Scientist: A valine on a strand of mouse LSm7, a U6 snRNA-associated Sm-like protein, offers this minibinder both its side chain and its backbone. What surrounds it?

Target: ADKEKKKKESILDLSKYIDKTIRVKFQGGREASGILKGFDPLLNLVLDGTMEYMRDPDDQYKLTEDTRQLGLVVCRGTSVVLICPQDGMEAIPNPFVQQQDT

Starting binder: SEVMRLIDELVELIELAMSDRRGRRYYLRRIRRVVRRLRRLADEVEVEDRRDPYGTLVIIIRIRHRGRLMIAFGRLQ

Colleague: That is target Val81. It and Ile83 form backbone hydrogen bonds with the binder's third strand, while the binder's first helix covers target Val81, Leu82 and Gln27. The structures and outcomes here are computed predictions, plausible but never measured.

Scientist: What happens with D8F, D52F and A72Y?

Colleague: Binder Asp8 forms a salt bridge with target Lys25, Asp52 rests on target Leu42, and Ala72 grazes target Val81 and Leu82. The mutant ranks far worse than the start. No reliable pose emerges, so contacts cannot explain why.

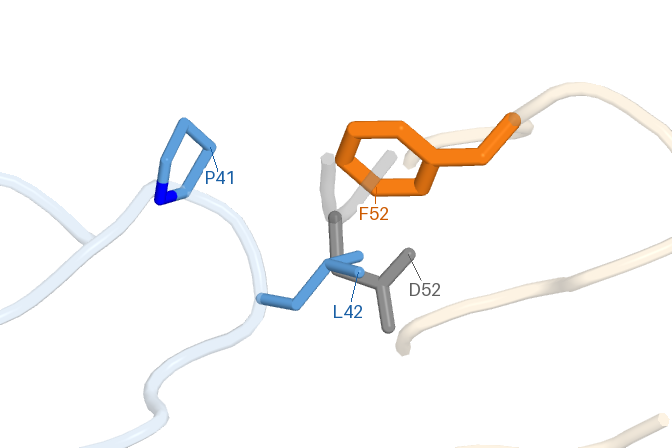
D52F near target Pro41 and Leu42, with the old binder overlaid on the new pose (old side chain gray, new orange, target blue). Here and below, any dashes link polar atoms that lie close in one sampled model; the text follows the consensus of the predictions, so the two can differ.

Scientist: And R66G, M70A and G74I?

Colleague: Of these, only third-strand Met70 has a steady partner, target Cys84. Predicted affinity is higher, making this the running best. Ala70 just brushes the target strand and the other two stay clear, so the gain has no obvious source.

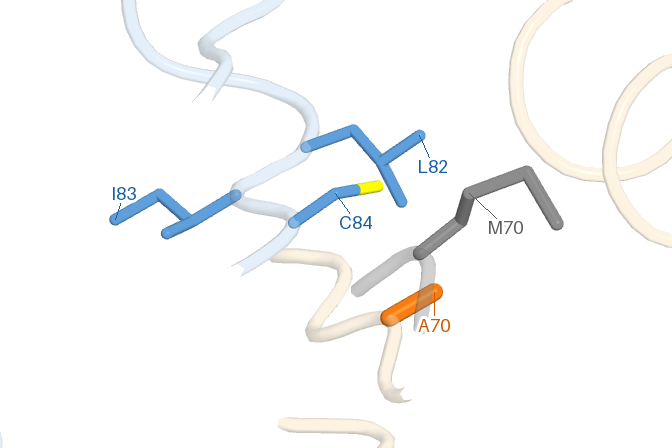
M70A beside target Leu82, Ile83 and Cys84.

Scientist: What about adding R62Q and A72I?

Colleague: Second-strand Arg62 has no lasting contact, and Ala72 skims the target strand. This ranks worse. Gln62 hydrogen-bonds to the backbone of target Ile11, and Ile72 meets target Leu82, which binder Ile7 loses. Bulk at 72 may displace the helix.

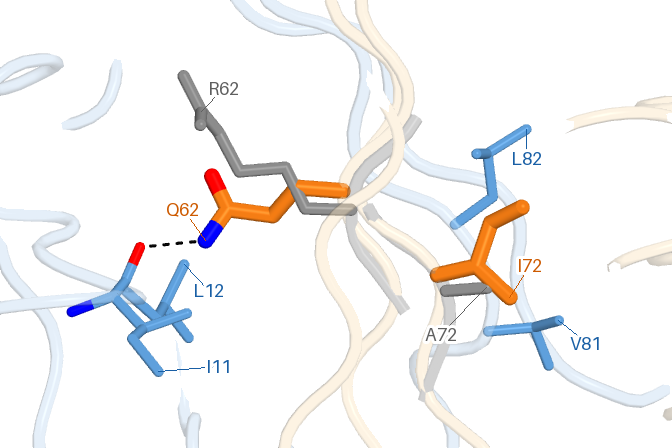
R62Q and A72I with target Ile11, Leu12, Val81 and Leu82.

Scientist: How do I14Y, V47Y and G66V fare?

Colleague: Helix residue Ile14 sits against target Val81; the others lack stable contacts. The mutant is a far poorer predicted binder. Tyr14 adds a hydrogen bond to target Gln27, but the pose shifts and binder Asp52 and Pro53 leave target Leu42. The ring may be too large, though its effect isn't isolated.

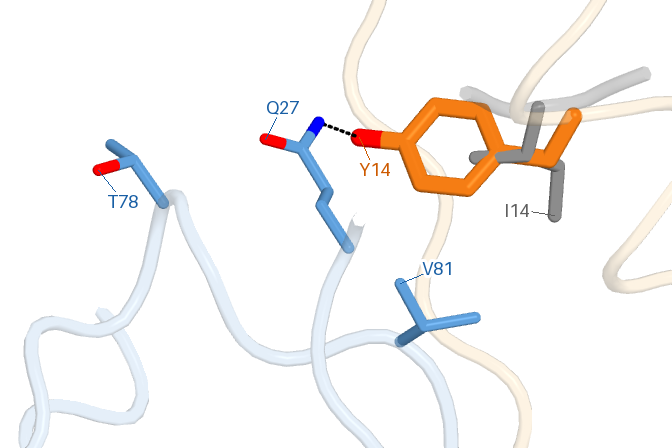
I14Y with target Gln27, Thr78 and Val81.

Scientist: And R68P with A72I?

Colleague: On the third strand, Arg68 lightly touches target Met89, as Ala72 does target Val81 and Leu82. Predicted affinity is much lower. Pro68 lies against target Gly88 and Met89, and Ile72 against Leu82, but several helix contacts vanish. Proline lacks a backbone NH and may distort the strand.

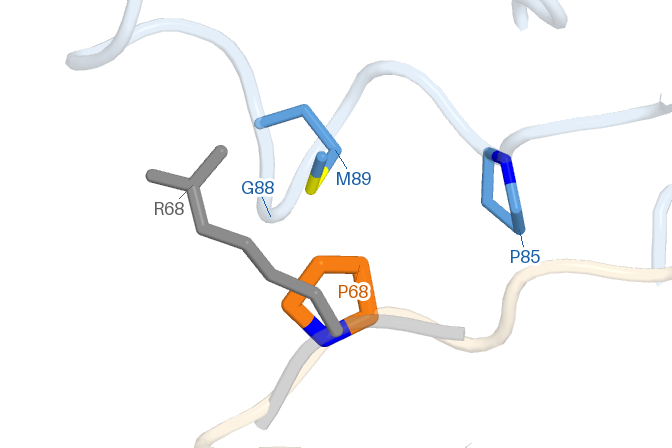
R68P near target Pro85, Gly88 and Met89, with the old binder overlaid on the new pose.

Scientist: What do L69E, A72L and R75W do?

Colleague: Leu69 contacts target Pro85, Ala72 grazes the target strand, and Arg75 meets target Thr78. The combination ranks worse. Glu69 hydrogen-bonds to target Tyr17, Leu72 reaches target Leu82, and Trp75 covers target Leu43, Gly77 and Thr78. Binder Phe73 loses target Leu12, however, so the added bulk may disturb existing packing.

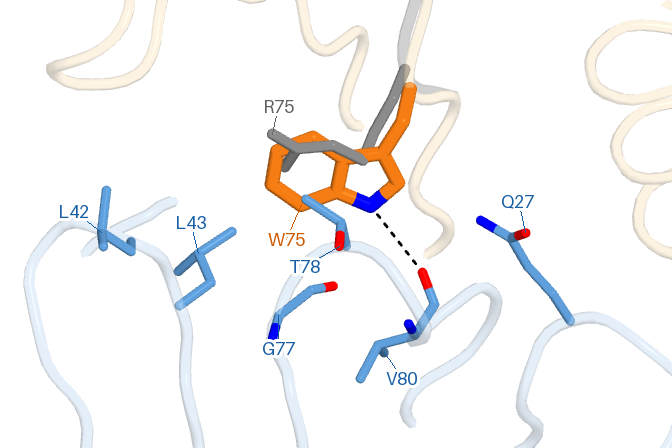
R75W among target Leu43, Gly77, Thr78 and Val80.

Scientist: How about E48L and F73I?

Colleague: First-strand Glu48 has no steady partner, while Phe73 nestles among target Leu12, Leu43, Val80 and Ile83. This is a poorer predicted binder. Leu48 finds target Lys8 and Ile11, and Ile73 keeps the backbone bond to target Val81 but misses Leu12. That hydrophobic patch probably suits a ring's reach.

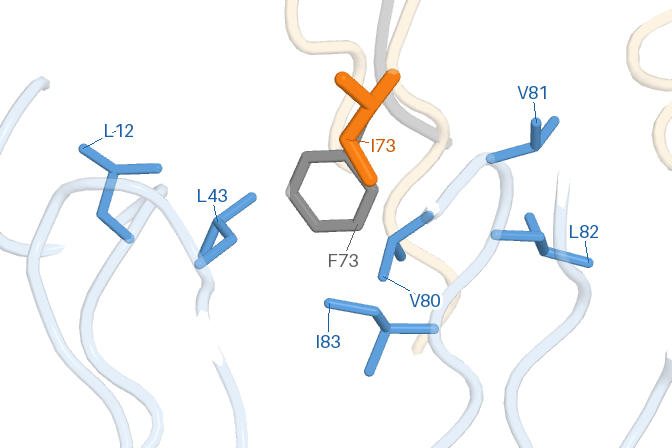
F73I among target Leu12, Leu43, Val80 and Ile83.

Scientist: And E46V alone?

Colleague: Glu46, on the first strand, makes no persistent contact. The ranking is about the same, so the substitution isn't kept. Val46 touches target Ile11 while binder Phe73 loses target Leu12, possibly an even trade.

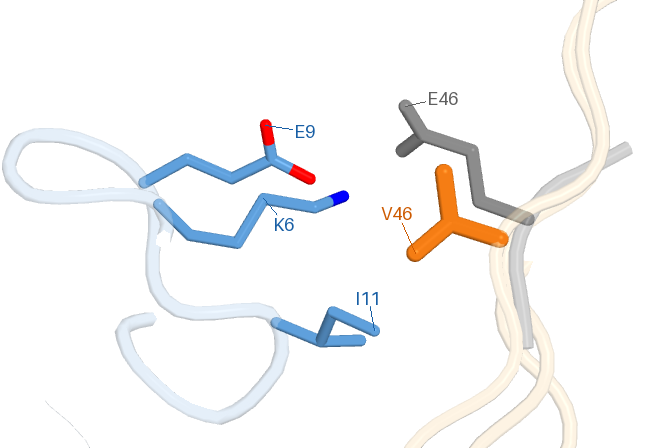
E46V near target Lys6, Glu9 and Ile11.

Scientist: What about E15M?

Colleague: Helix residue Glu15 leans on target Gln27 and hydrogen-bonds to the backbone of target Gly28. Predicted affinity is slightly higher, and this becomes the running best. Met15 forms a backbone hydrogen bond with target Gln27 and also reaches Gly29, Tyr61 and Val81. A flexible, uncharged chain seems to suit this partly hydrophobic surface.

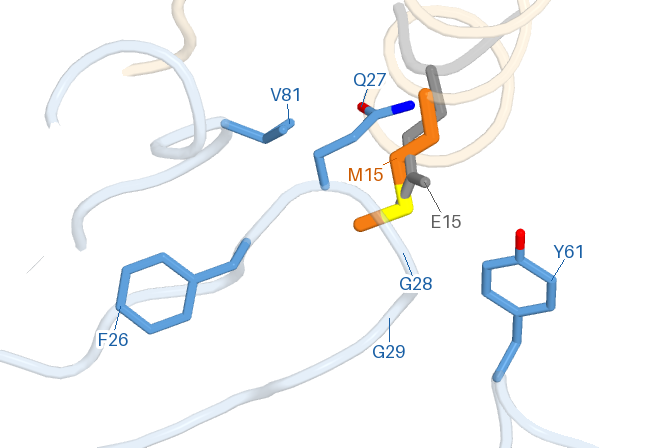
E15M with target Gln27, Gly29, Tyr61 and Val81.

Scientist: How does I14W compare?

Colleague: It replaces the isoleucine against target Val81, and it ranks worse. Trp14 hardly reaches that valine, and binder Met15 loses target Gln27 and Gly29. As with tyrosine, a rigid ring appears to fit poorly.

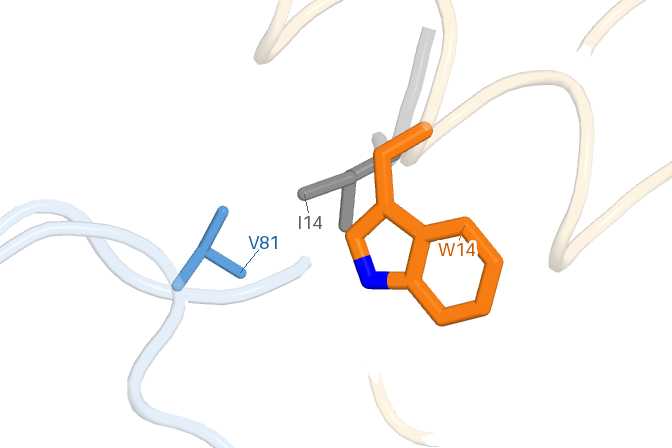
I14W beside target Val81.

Scientist: And R68P by itself?

Colleague: In the running best, Arg68 rests on target Met89. The mutant ranks far worse. Pro68 holds no steady contact, and binder Asp8 and Ile14 lose their partners. Proline alone suffices for the drop, perhaps by deforming the strand that positions the binder.

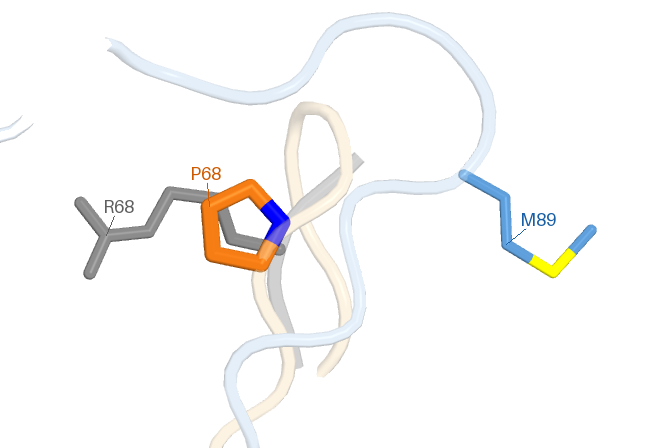
R68P beside target Met89.

Scientist: What does R50H do?

Colleague: First-strand Arg50 now only brushes target Ser10. Predicted affinity is lower. His50 contacts target Leu12, but binder Met15 loses target Tyr61 and binder Arg68 loses target Met89. Those distant losses may outweigh the local gain.

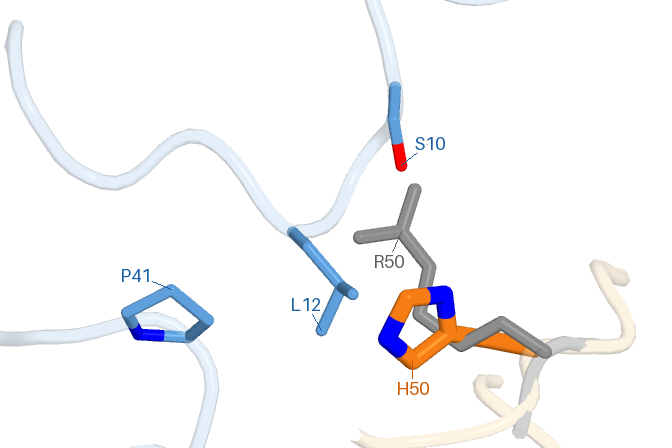
R50H with target Ser10, Leu12 and Pro41.

Scientist: And G23L, E46V and A72G?

Colleague: Loop residue Gly23 has no regular partner, Glu46 grazes target Ile11, and Ala72 skims target Val81 and Leu82. Predicted affinity is essentially unchanged, and the running best stands. Leu23 and Val46 make no stable contact, while Gly72 touches as lightly as alanine, suggesting that a small residue is enough there.

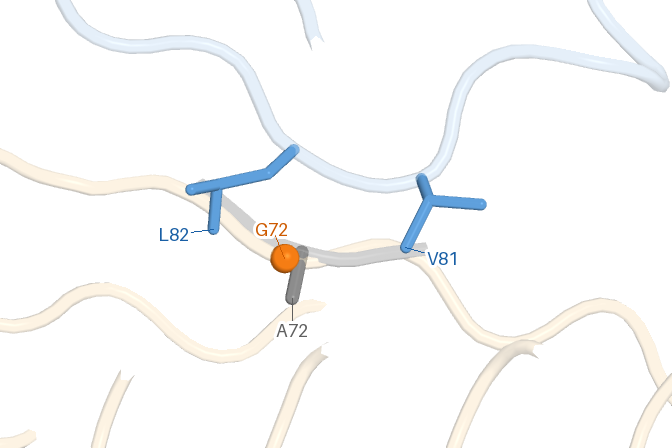
A72G beside target Val81 and Leu82.

Scientist: What about G23L, R68P and A70Y?

Colleague: Gly23 is still unengaged, Arg68 contacts target Met89, and Ala70 brushes the target strand. This is probably a poorer predicted binder. Tyr70 settles on target Leu82 and Cys84, but Pro68 only grazes target Asp87, and binder Leu69 leaves target Pro85. Given its result alone, proline is the likeliest cause.

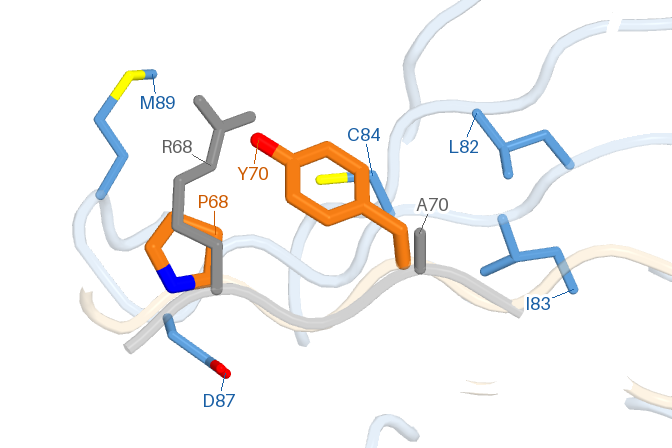
A70Y and R68P with target Leu82, Cys84, Asp87 and Met89.

Scientist: How do I14M and I71Y fare?

Colleague: Ile14 touches target Val81, while third-strand Ile71 contacts target Leu12 and pairs with the backbone of target Ile83. The mutant ranks better and becomes the running best. Both new residues keep those contacts, and Tyr71 adds packing against target Tyr17 and Pro85, plus a hydrogen bond to Tyr17. That may explain the gain despite the loss of binder Asp8's salt bridge, but neither substitution appears alone.

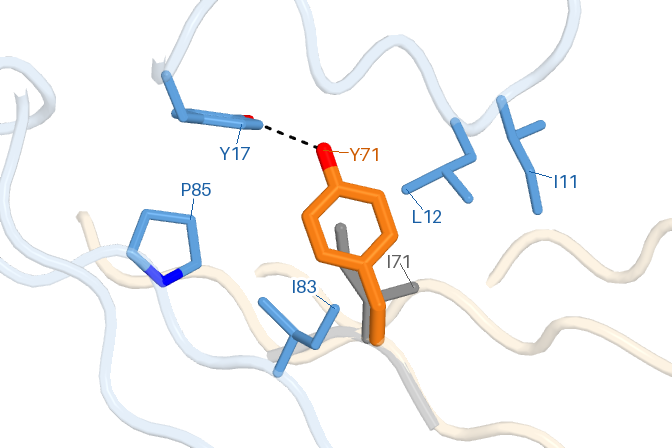
I71Y among target Leu12, Tyr17, Ile83 and Pro85.

Scientist: Which design is best overall?

Colleague: That one, which carries I14M, E15M, R66G, M70A, I71Y and G74I. It ranks far better than the start and has a confidently predicted interface.

Final binder: SEVMRLIDELVELMMLAMSDRRGRRYYLRRIRRVVRRLRRLADEVEVEDRRDPYGTLVIIIRIRHGGRLAYAFIRLQ

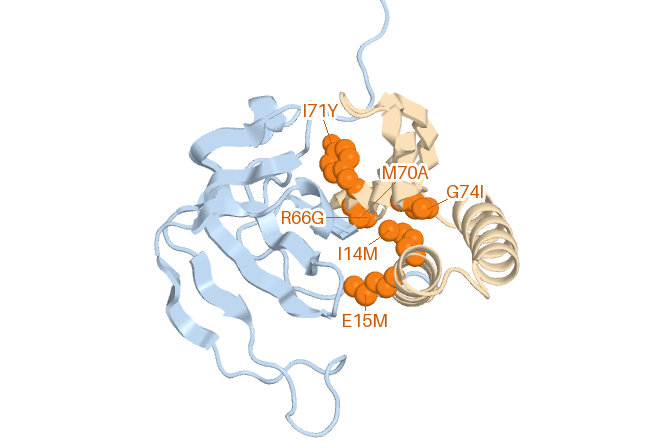
The final complex, with the target pale blue, the binder pale orange and side chains that differ from the start as orange spheres.

Scientist: So what does this target want from a binder?

Colleague: The predictions favor a strand paired with target Val81 and Ile83 and bearing two aromatics: binder Phe73 in the hydrophobic patch, and binder Tyr71 reaching target Tyr17. On the helix, they favor nonaromatic hydrophobic side chains, with Ile7 and Val11 on target Leu82, and Met14 and Met15 on target Val81. Binder residues 52 to 54 keep their hold on target Leu42.

They disfavor proline at binder position 68, large rings at 14 and histidine at 50. Every mutant with a larger residue at 72 also ranks worse, though always alongside other substitutions. New contacts often come at the expense of existing ones, so a substitution is best judged across the whole predicted interface.